# Redesigning a helical minibinder against a Pseudomonas DUF3757 protein

The surface covered by this minibinder was a stretch of β-strands and neighboring loops on a DUF3757 domain-containing protein from the Pseudomonas syringae group. It offered charged and polar side chains along the strands, together with exposed aliphatic and aromatic groups. Every statement about binding here rests on computed structures and outcomes, with no experimental measurement behind it.

Target sequence: MNILVSGVAAATLLMGLSTASLAIEHCPAASAISQDSAGIYTAKGEKGNWTSKTPVNKLDLGRASFQKATVLQADENSPQKFQTCVYKADYGMSLDIYFVPKNEEEFTVKTEGDSWKKEPGYFGSISYVCENTQPENCTFSLVQ

Starting binder, 63 residues: MSPQQELMERLYELLQILREMLNMLYEQAKAEGDSEDQEEILEMMDMVQEMMEMIDQYLILNA

Backbone model:
Amino acid sequence: MNILVSGVAAATLLMGLSTASLAIEHCPAASAISQDSAGIYTAKGEKGNWTSKTPVNKLDLGRASFQKATVLQADENSPQKFQTCVYKADYGMSLDIYFVPKNEEEFTVKTEGDSWKKEPGYFGSISYVCENTQPENCTFSLVQ
Amino acid sequence: MSPQQELMERLYELLQILREMLNMLYEQAKAEGDSEDQEEILEMMDMVQEMMEMIDQYLILNA
Repeated sequence: MNILVSGVAAATLLMGLSTASLAIEHCPAASAISQDSAGIYTAKGEKGNWTSKTPVNKLDLGRASFQKATVLQADENSPQKFQTCVYKADYGMSLDIYFVPKNEEEFTVKTEGDSWKKEPGYFGSISYVCENTQPENCTFSLVQ
Repeated sequence: MSPQQELMERLYELLQILREMLNMLYEQAKAEGDSEDQEEILEMMDMVQEMMEMIDQYLILNA
């Protein structure tokens, strides 16, 4: 009666359980967007800021609705690039806002969650569209 | 920057101006109570937005 305990095979496979909470971003709620004195719309993100980049005529964001977010991929083997979060005011004016990471370096993303739909994009690309939901459900992680 | 990318950037800027002009025309139609013009102008603004989004995607994909 010999008990050879191969207990050394207690693998450290649990080391790979990374939290997905790092650098998760989402489109801001319309109520979180404000216009600065230069006419540029901004909102805060977790690891950067949202900006219209250019002045936009005054919009009534209190009555605006979130339309969509879009992520682009040149082909299946290319990194994903975030395009915009789009909001529409009562009168048909759209506001497009872009994410700028805090370090202001070039970045790519990974769509997160179940709200993104993969579609054929323009110019033979791939598009990931998040629509018909709250902007906070349009989540992505930064890949730098 | 390539000449094609420069032309696309200029086209995007022209479409931004057109969108602002359409918004002014929309406000005029609304003030006059012209519901047919309001609807037509909103459709044109939607078309301009789609064109701007397409050009923006070109610029992102070719950056």

Helix 1 of the binder lay against target loop residues T54, N57, Y91 and M93. Helix 2 crossed the strands, meeting target K68, Q83, K88, D96 and Y98, and reached a hydrophobic patch formed by L72, A74, Y122 and F123. Each step applied changes to the best binder so far, called the template, and was compared with it.

## Step 1: Y58W

Binder Y58, on helix 2, rested against target F123 and was enlarged to tryptophan. Predicted affinity was essentially unchanged, and the template was kept. W58 met the same phenylalanine, so the larger ring apparently found nothing more to use.

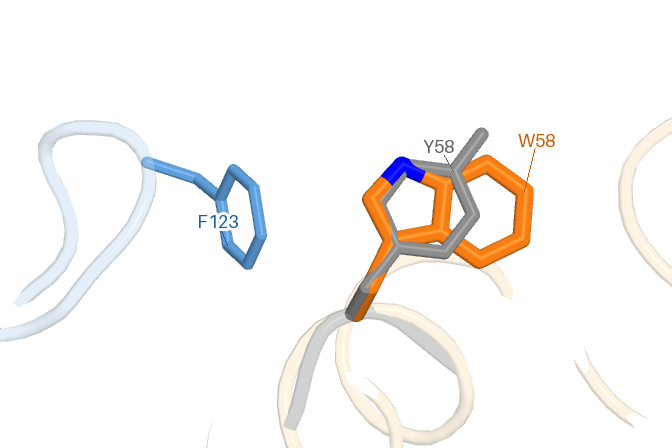
Y58W beside target F123, with the old side chain in gray, the new one in orange and the target residue in blue. Here and below, any dashes link polar atoms that lie close in one sampled model; the text goes by what most predictions agree on, which may be fewer bonds.

## Step 2: E27L/M54I

Binder E27, on helix 1, had no consistent target contact, while M54, on helix 2, lay against target Y122 and F123. The pair was computed to be favorable and entered the template. I54 kept both aromatic partners, L27 made no consistent contact, and binder N23 gained a hydrogen bond to the backbone of target Y91. Neither change could be credited alone.

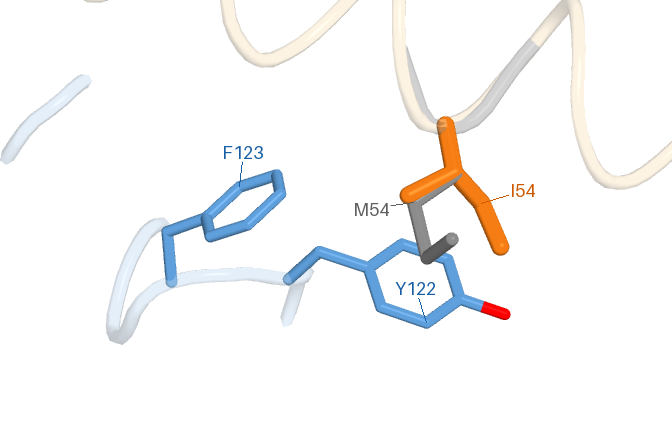
M54I with target Y122 and F123.

## Step 3: I60V/L61M

Near the end of helix 2, binder I60 touched target L72, K81 and Q83, and L61 touched L72, A74 and S125. Predicted binding was far weaker, and both changes were discarded. V60 lost Q83 while reaching Q73 and A74, M61 lost L72, and contacts along helix 1 rearranged. Altered packing at this end may have disturbed the seating of the whole binder.

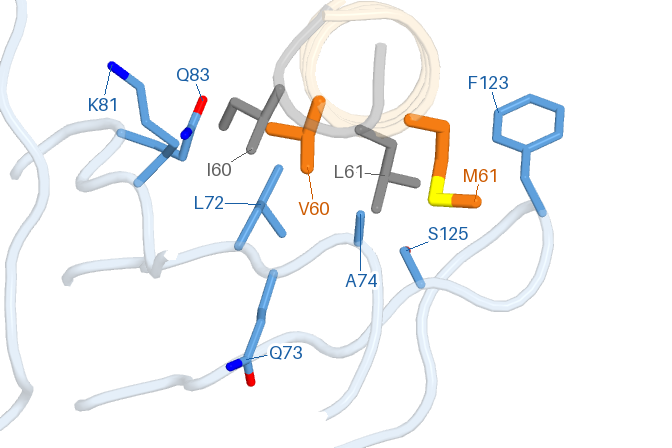
I60V/L61M near target L72, A74, K81 and S125, with the old binder laid onto the new pose.

## Step 4: R19M

Binder R19, on helix 1, formed a salt bridge with target D96 and leaned on M93. With methionine there, predicted affinity decreased, so arginine stayed. M19 only grazed M93, and hydrogen bonds from binder E20 and N23 disappeared. In this template, the neutral side chain seemingly gave up the charge pair without compensation.

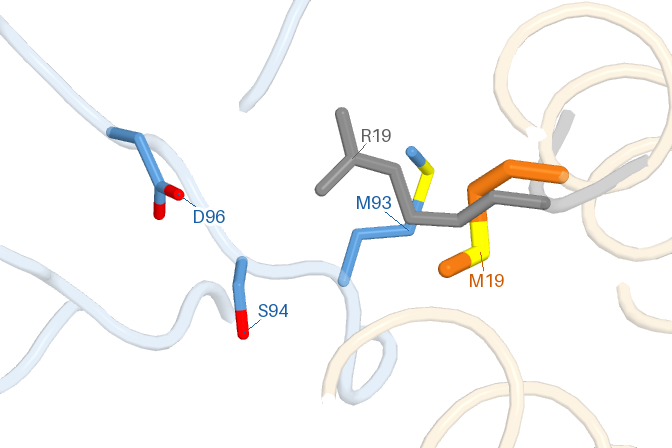
R19M with target M93, S94 and D96.

## Step 5: Q57V/A63Q

Binder Q57, on helix 2, touched target L72 and hydrogen-bonded to Q83; the terminal A63 only brushed K81. The modelled interface deteriorated sharply, and the pair was dropped. V57 contacted L72, Y122 and F123 but could not replace the hydrogen bond, while Q63 remained peripheral. Losing the amide at position 57 was a plausible cause, although it was not tested alone.

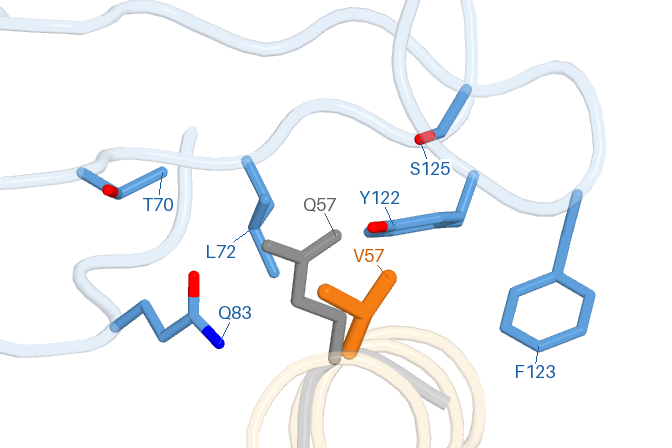
Q57V among target L72, Q83, Y122 and F123.

## Step 6: I54A/I60T

Two helix 2 isoleucines were made smaller: I54, against target Y122 and F123, and I60, against L72, K81 and Q83. This variant was expected to be a much weaker binder and was set aside. A54 lost F123, T60 lost K81, and the salt bridge from binder R19 to target D96 broke. Reduced hydrophobic coverage at either position could have been responsible.

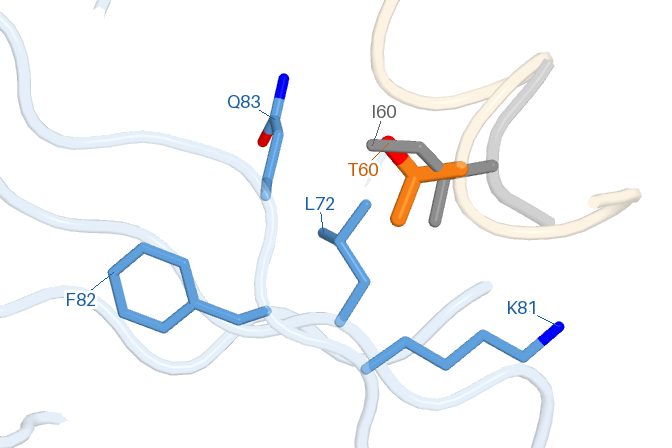
I60T with target L72, K81 and Q83.

## Step 7: E20K/I54M

Binder E20, on helix 1, hydrogen-bonded to target N57. Its charge was reversed while I54, against target Y122 and F123, reverted to methionine. Predicted binding stayed about level, leaving the template in place. K20 scarcely reached N57, and M54 retained both rings. Unless the changes offset each other, the glutamate's hydrogen bond was probably worth little.

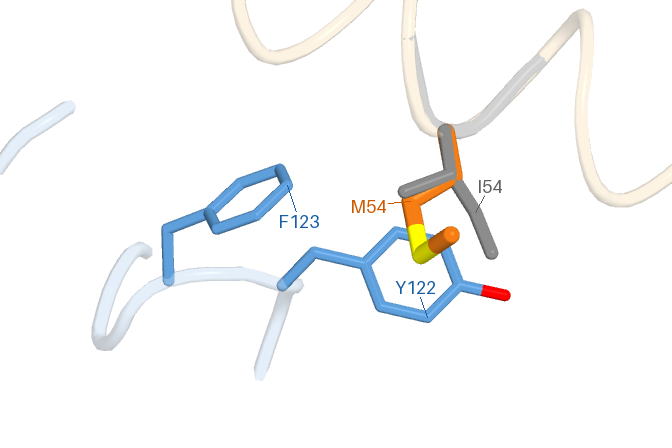
I54M with target Y122 and F123.

## Step 8: E20N

The same binder glutamate, bonded to target N57, was replaced by the shorter, neutral asparagine. Predicted affinity increased, and E20N was carried forward. N20 settled against N57, with hydrogen bonds involving the backbone of each residue. Binder N23 also bonded to N57, and R19 to the backbone of target S94. A compact amide, able both to donate and to accept hydrogen bonds, appeared to suit this loop better than glutamate or lysine.

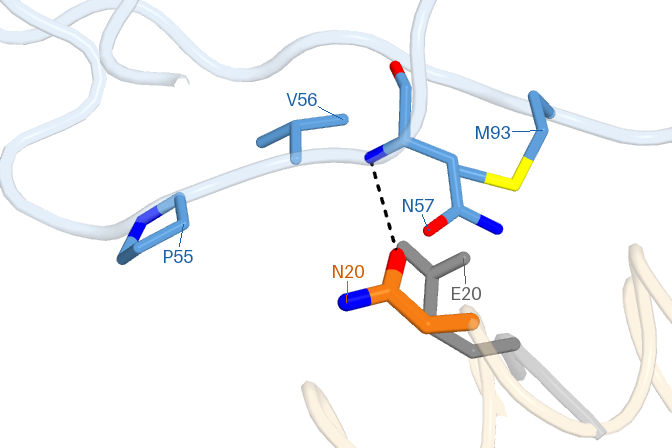
E20N beside target P55, V56 and N57.

## Step 9: L27K

Binder L27, which now lay against target Y91, became lysine. The change was computed to be roughly neutral, and leucine was retained. K27 also touched Y91, probably because the hydrocarbon portion of lysine could stand in for leucine against the ring.

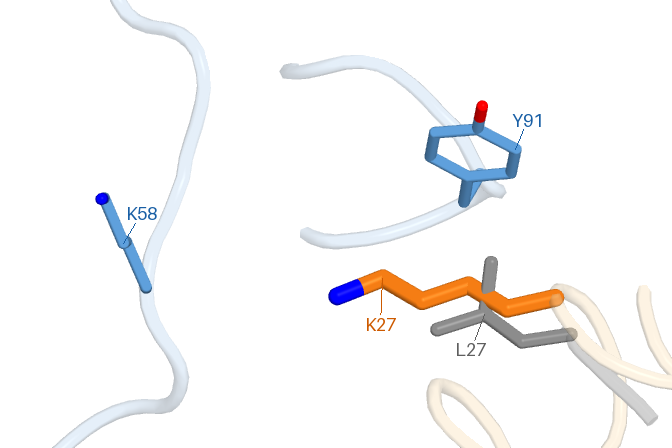
L27K with target K58 and Y91.

## Step 10: R19M/D56S

Binder R19 contacted target M93, the S94 backbone and D96, while D56, on helix 2, hydrogen-bonded to Q83 and Y98. The modelled interface improved, and this variant became the template. M19 made only glancing contact with G92 and M93, but S56 kept both hydrogen-bond partners. Binder Y12 came against target Y98, and E50 and Q57 gained hydrogen bonds to target Y122.

R19M alone had been unfavorable, which suggested that D56S supplied the benefit, perhaps by keeping the polar contacts without the cost of burying a charge. However, D56S was never tested alone, and the template had changed since step 4.

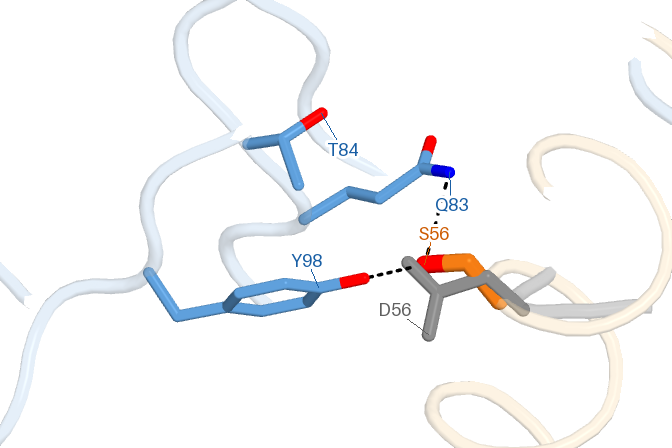
D56S with target Q83, T84 and Y98.

## Step 11: M45Y/L61I

On helix 2, binder M45 covered target G92 and M93, and L61 sat among L72, A74, F123 and S125. Predicted affinity decreased steeply, and neither change was kept. Y45 bonded to the S94 backbone but left G92, I61 lost L72, and binder N23 lost its hydrogen bonds to N57 and Y91. The bulky tyrosine may have disturbed helix 1, or the β-branched isoleucine may have fitted the patch poorly.

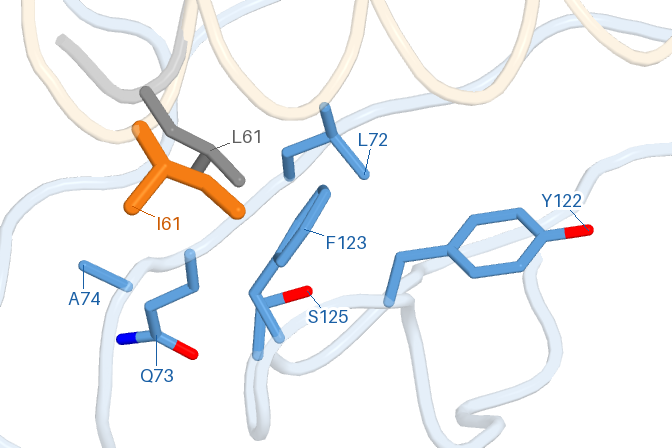
L61I among target L72, A74, F123 and S125.

## Step 12: K30D/I60V

Binder K30, on helix 1, rested on target Y91, and I60 on L72, K81 and Q83. The pair made little difference to predicted binding and was not adopted. D30 nearly lost Y91, whereas V60 kept the isoleucine's partners and binder E53 gained a hydrogen bond to Q83. The lysine contact seemed dispensable.

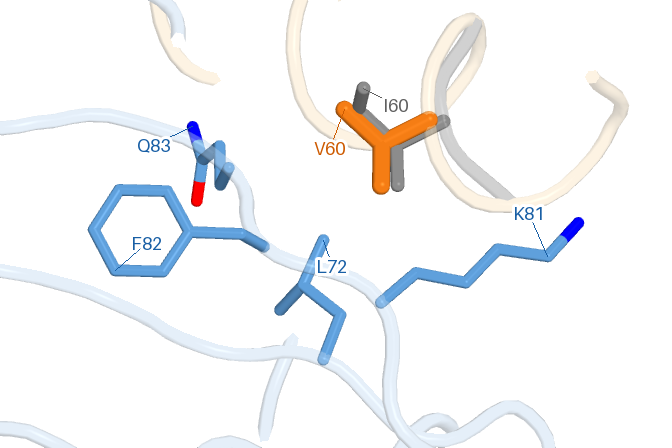
I60V with target L72, K81 and Q83.

## Step 13: E53Q

Binder E53, on helix 2, formed a salt bridge with target K68 and bonded through its backbone to Q83. Removing its charge left predicted affinity about the same, and the template stood. Q53 kept the backbone bond and added side-chain hydrogen bonds to Q83 and D96, which plausibly made up for the salt bridge.

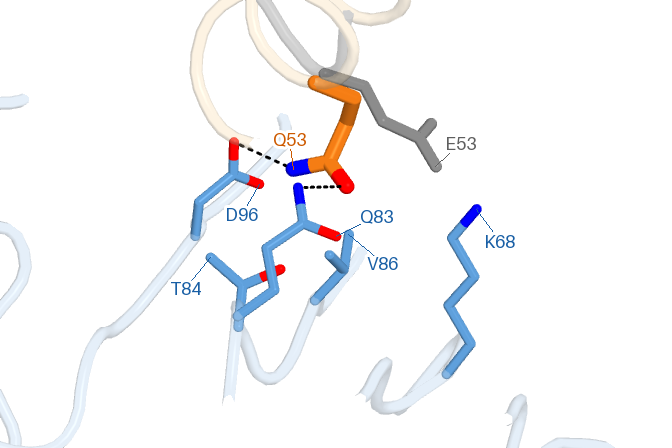
E53Q with target K68, Q83 and D96.

## Step 14: Q16E

Binder Q16, on helix 1, lay against target T54 and was exchanged for its acidic counterpart. The change was computed to be strongly unfavorable and was rejected. E16 still touched T54 and even hydrogen-bonded to it, so the local contacts did not explain the result. Binder Y12, N20 and N23 all lost contacts, hinting that the charge unsettled helix 1.

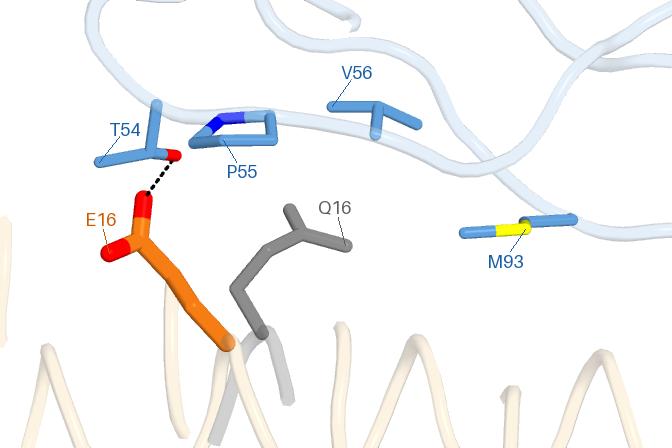
Q16E beside target T54, P55 and V56.

## Step 15: Q49M/E53D

On helix 2, binder Q49 touched target S94 and hydrogen-bonded to D96, while E53 paired with K68. Predicted binding was weaker, so the template was unchanged. M49 kept S94 but lost D96, and the shorter D53 bonded to Q83 without reaching K68. Unlike step 13, this variant left neither position bonded to K68 or D96, a likely reason for the different result.

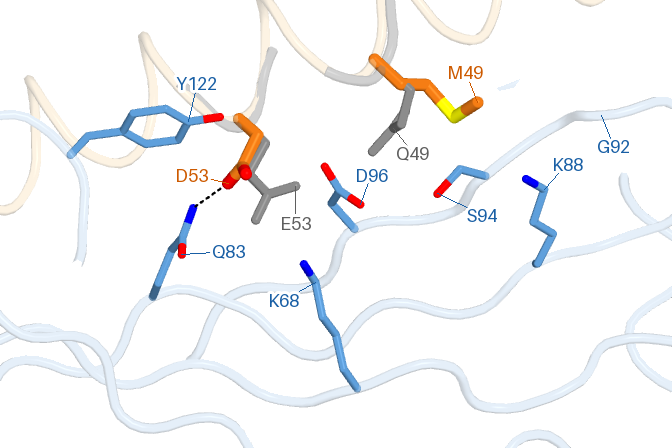
Q49M/E53D with target K68, Q83, S94 and D96.

## Step 16: N20M/I60W

Binder N20 engaged the target loop from P55 to N57, and I60 contacted L72, K81 and Q83. With both enlarged, the modelled interface deteriorated greatly, and the pair was discarded. M20 had no lasting target contact, and W60 exchanged L72 and K81 for Y98. Either the lost loop bonds or the displaced packing could have accounted for the decline.

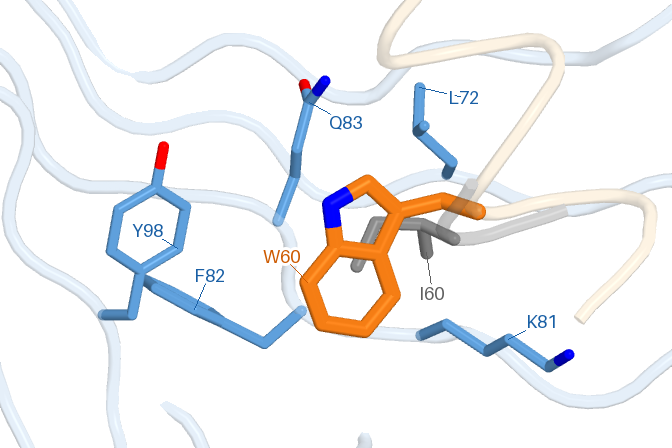
I60W with target L72, K81, Q83 and Y98.

## Step 17: I60V

Binder I60, against target L72, K81 and Q83, was shortened to valine on its own. Predicted affinity hardly moved, and isoleucine remained in the template. V60 preserved the same partners, as in step 12. This tolerance pointed toward L61M as the more damaging change in step 3, though that step used an earlier template.

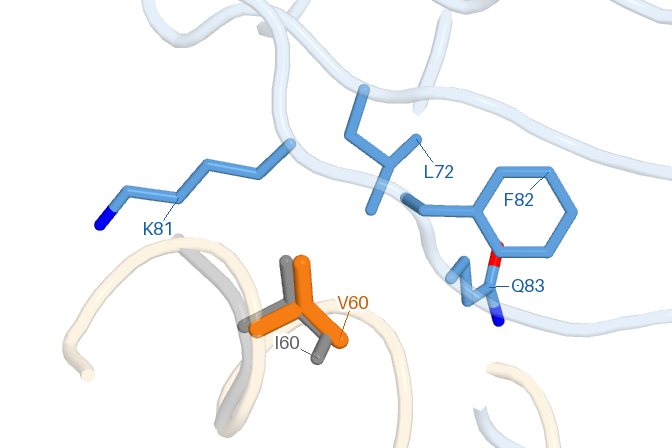
I60V beside target L72, K81, F82 and Q83.

## Step 18: Q16T/L61Q

Binder Q16 touched target T54, and L61 occupied the patch of L72, A74, F123 and S125. The resulting design was expected to be a far weaker binder and was not retained. The binder shifted on the target, and T16 lost contact. Q61 bonded to the backbones of A74 and F123 but left L72 and S125. The new bonds apparently could not offset the packing lost on both helices.

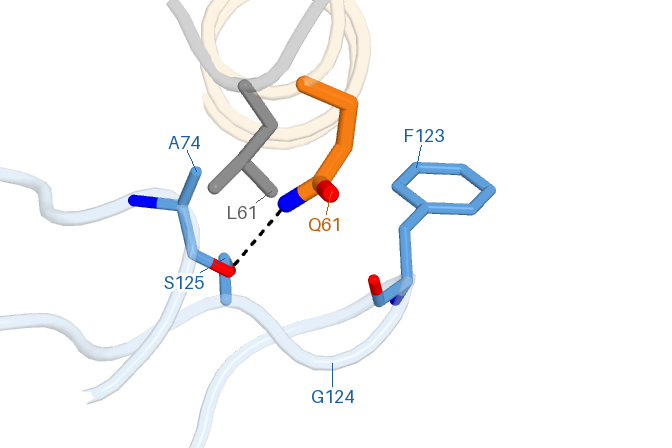
L61Q near target A74, F123 and S125, with the old binder laid onto the new pose.

## Step 19: Y26I

Binder Y26, on helix 1, rested against target Y91 and was replaced by isoleucine. Predicted affinity decreased, and tyrosine was kept. I26 touched both Y91 and M93, but hydrogen bonds from binder N20 and N23 were lost, along with the salt bridge from binder D46 to target K88. The aromatic ring may have helped to position the binder for those polar contacts.

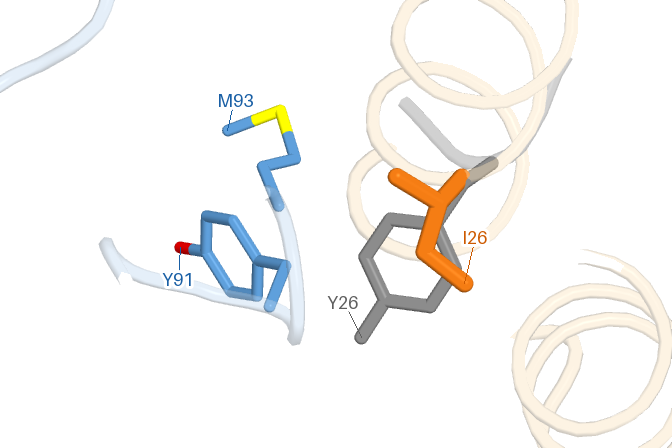
Y26I with target Y91 and M93.

## The design carrying R19M/E20N/E27L/M54I/D56S

The best design was the template established in step 10, combining the changes from steps 2, 8 and 10. Its predicted binding was far stronger than that of the starting binder, and its interface was modelled with confidence.

Final binder: MSPQQELMERLYELLQILMNMLNMLYLQAKAEGDSEDQEEILEMMDMVQEMMEIISQYLILNA

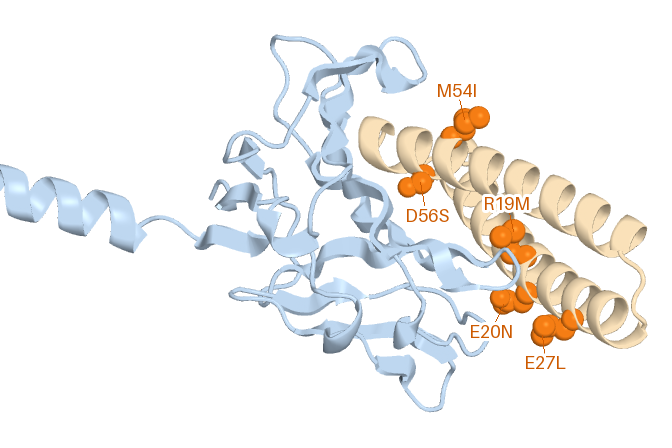
The whole final complex, with the target in pale blue, the binder in pale orange and the side chains changed by R19M/E20N/E27L/M54I/D56S as orange spheres.

## What the target wanted from a binder

At the target's hydrophobic patch, the predictions favored closely fitting nonpolar side chains: isoleucine or methionine at binder position 54, isoleucine or valine at 60, and leucine at 61. Every replacement of L61 lost target L72 and came with much weaker predicted binding, although each was paired with another change. Alanine at 54, and threonine or tryptophan at 60, likewise appeared only in strongly unfavorable pairs.

Across the strands, the predictions favored hydrogen-bonding side chains: binder Q49 facing target D96, glutamate or glutamine at 53, and S56 and Q57 facing target Q83. Designs with a nonpolar residue at 49 or 57 fared poorly, again in pairs.

Along the loops, the clearest preference was for neutral amides on helix 1, with binder N20 against target P55 to N57, supported by N23, and Q16 against target T54. Binder Y26 was preferred to isoleucine beside target Y91, whereas positions 27, 30 and 58 tolerated the replacements tried. The predictions argued against a negative charge at 16 and against removing R19 without an accompanying change, and several unfavorable designs gained a local contact while losing the hydrogen bonds that tied helix 1 to the loops.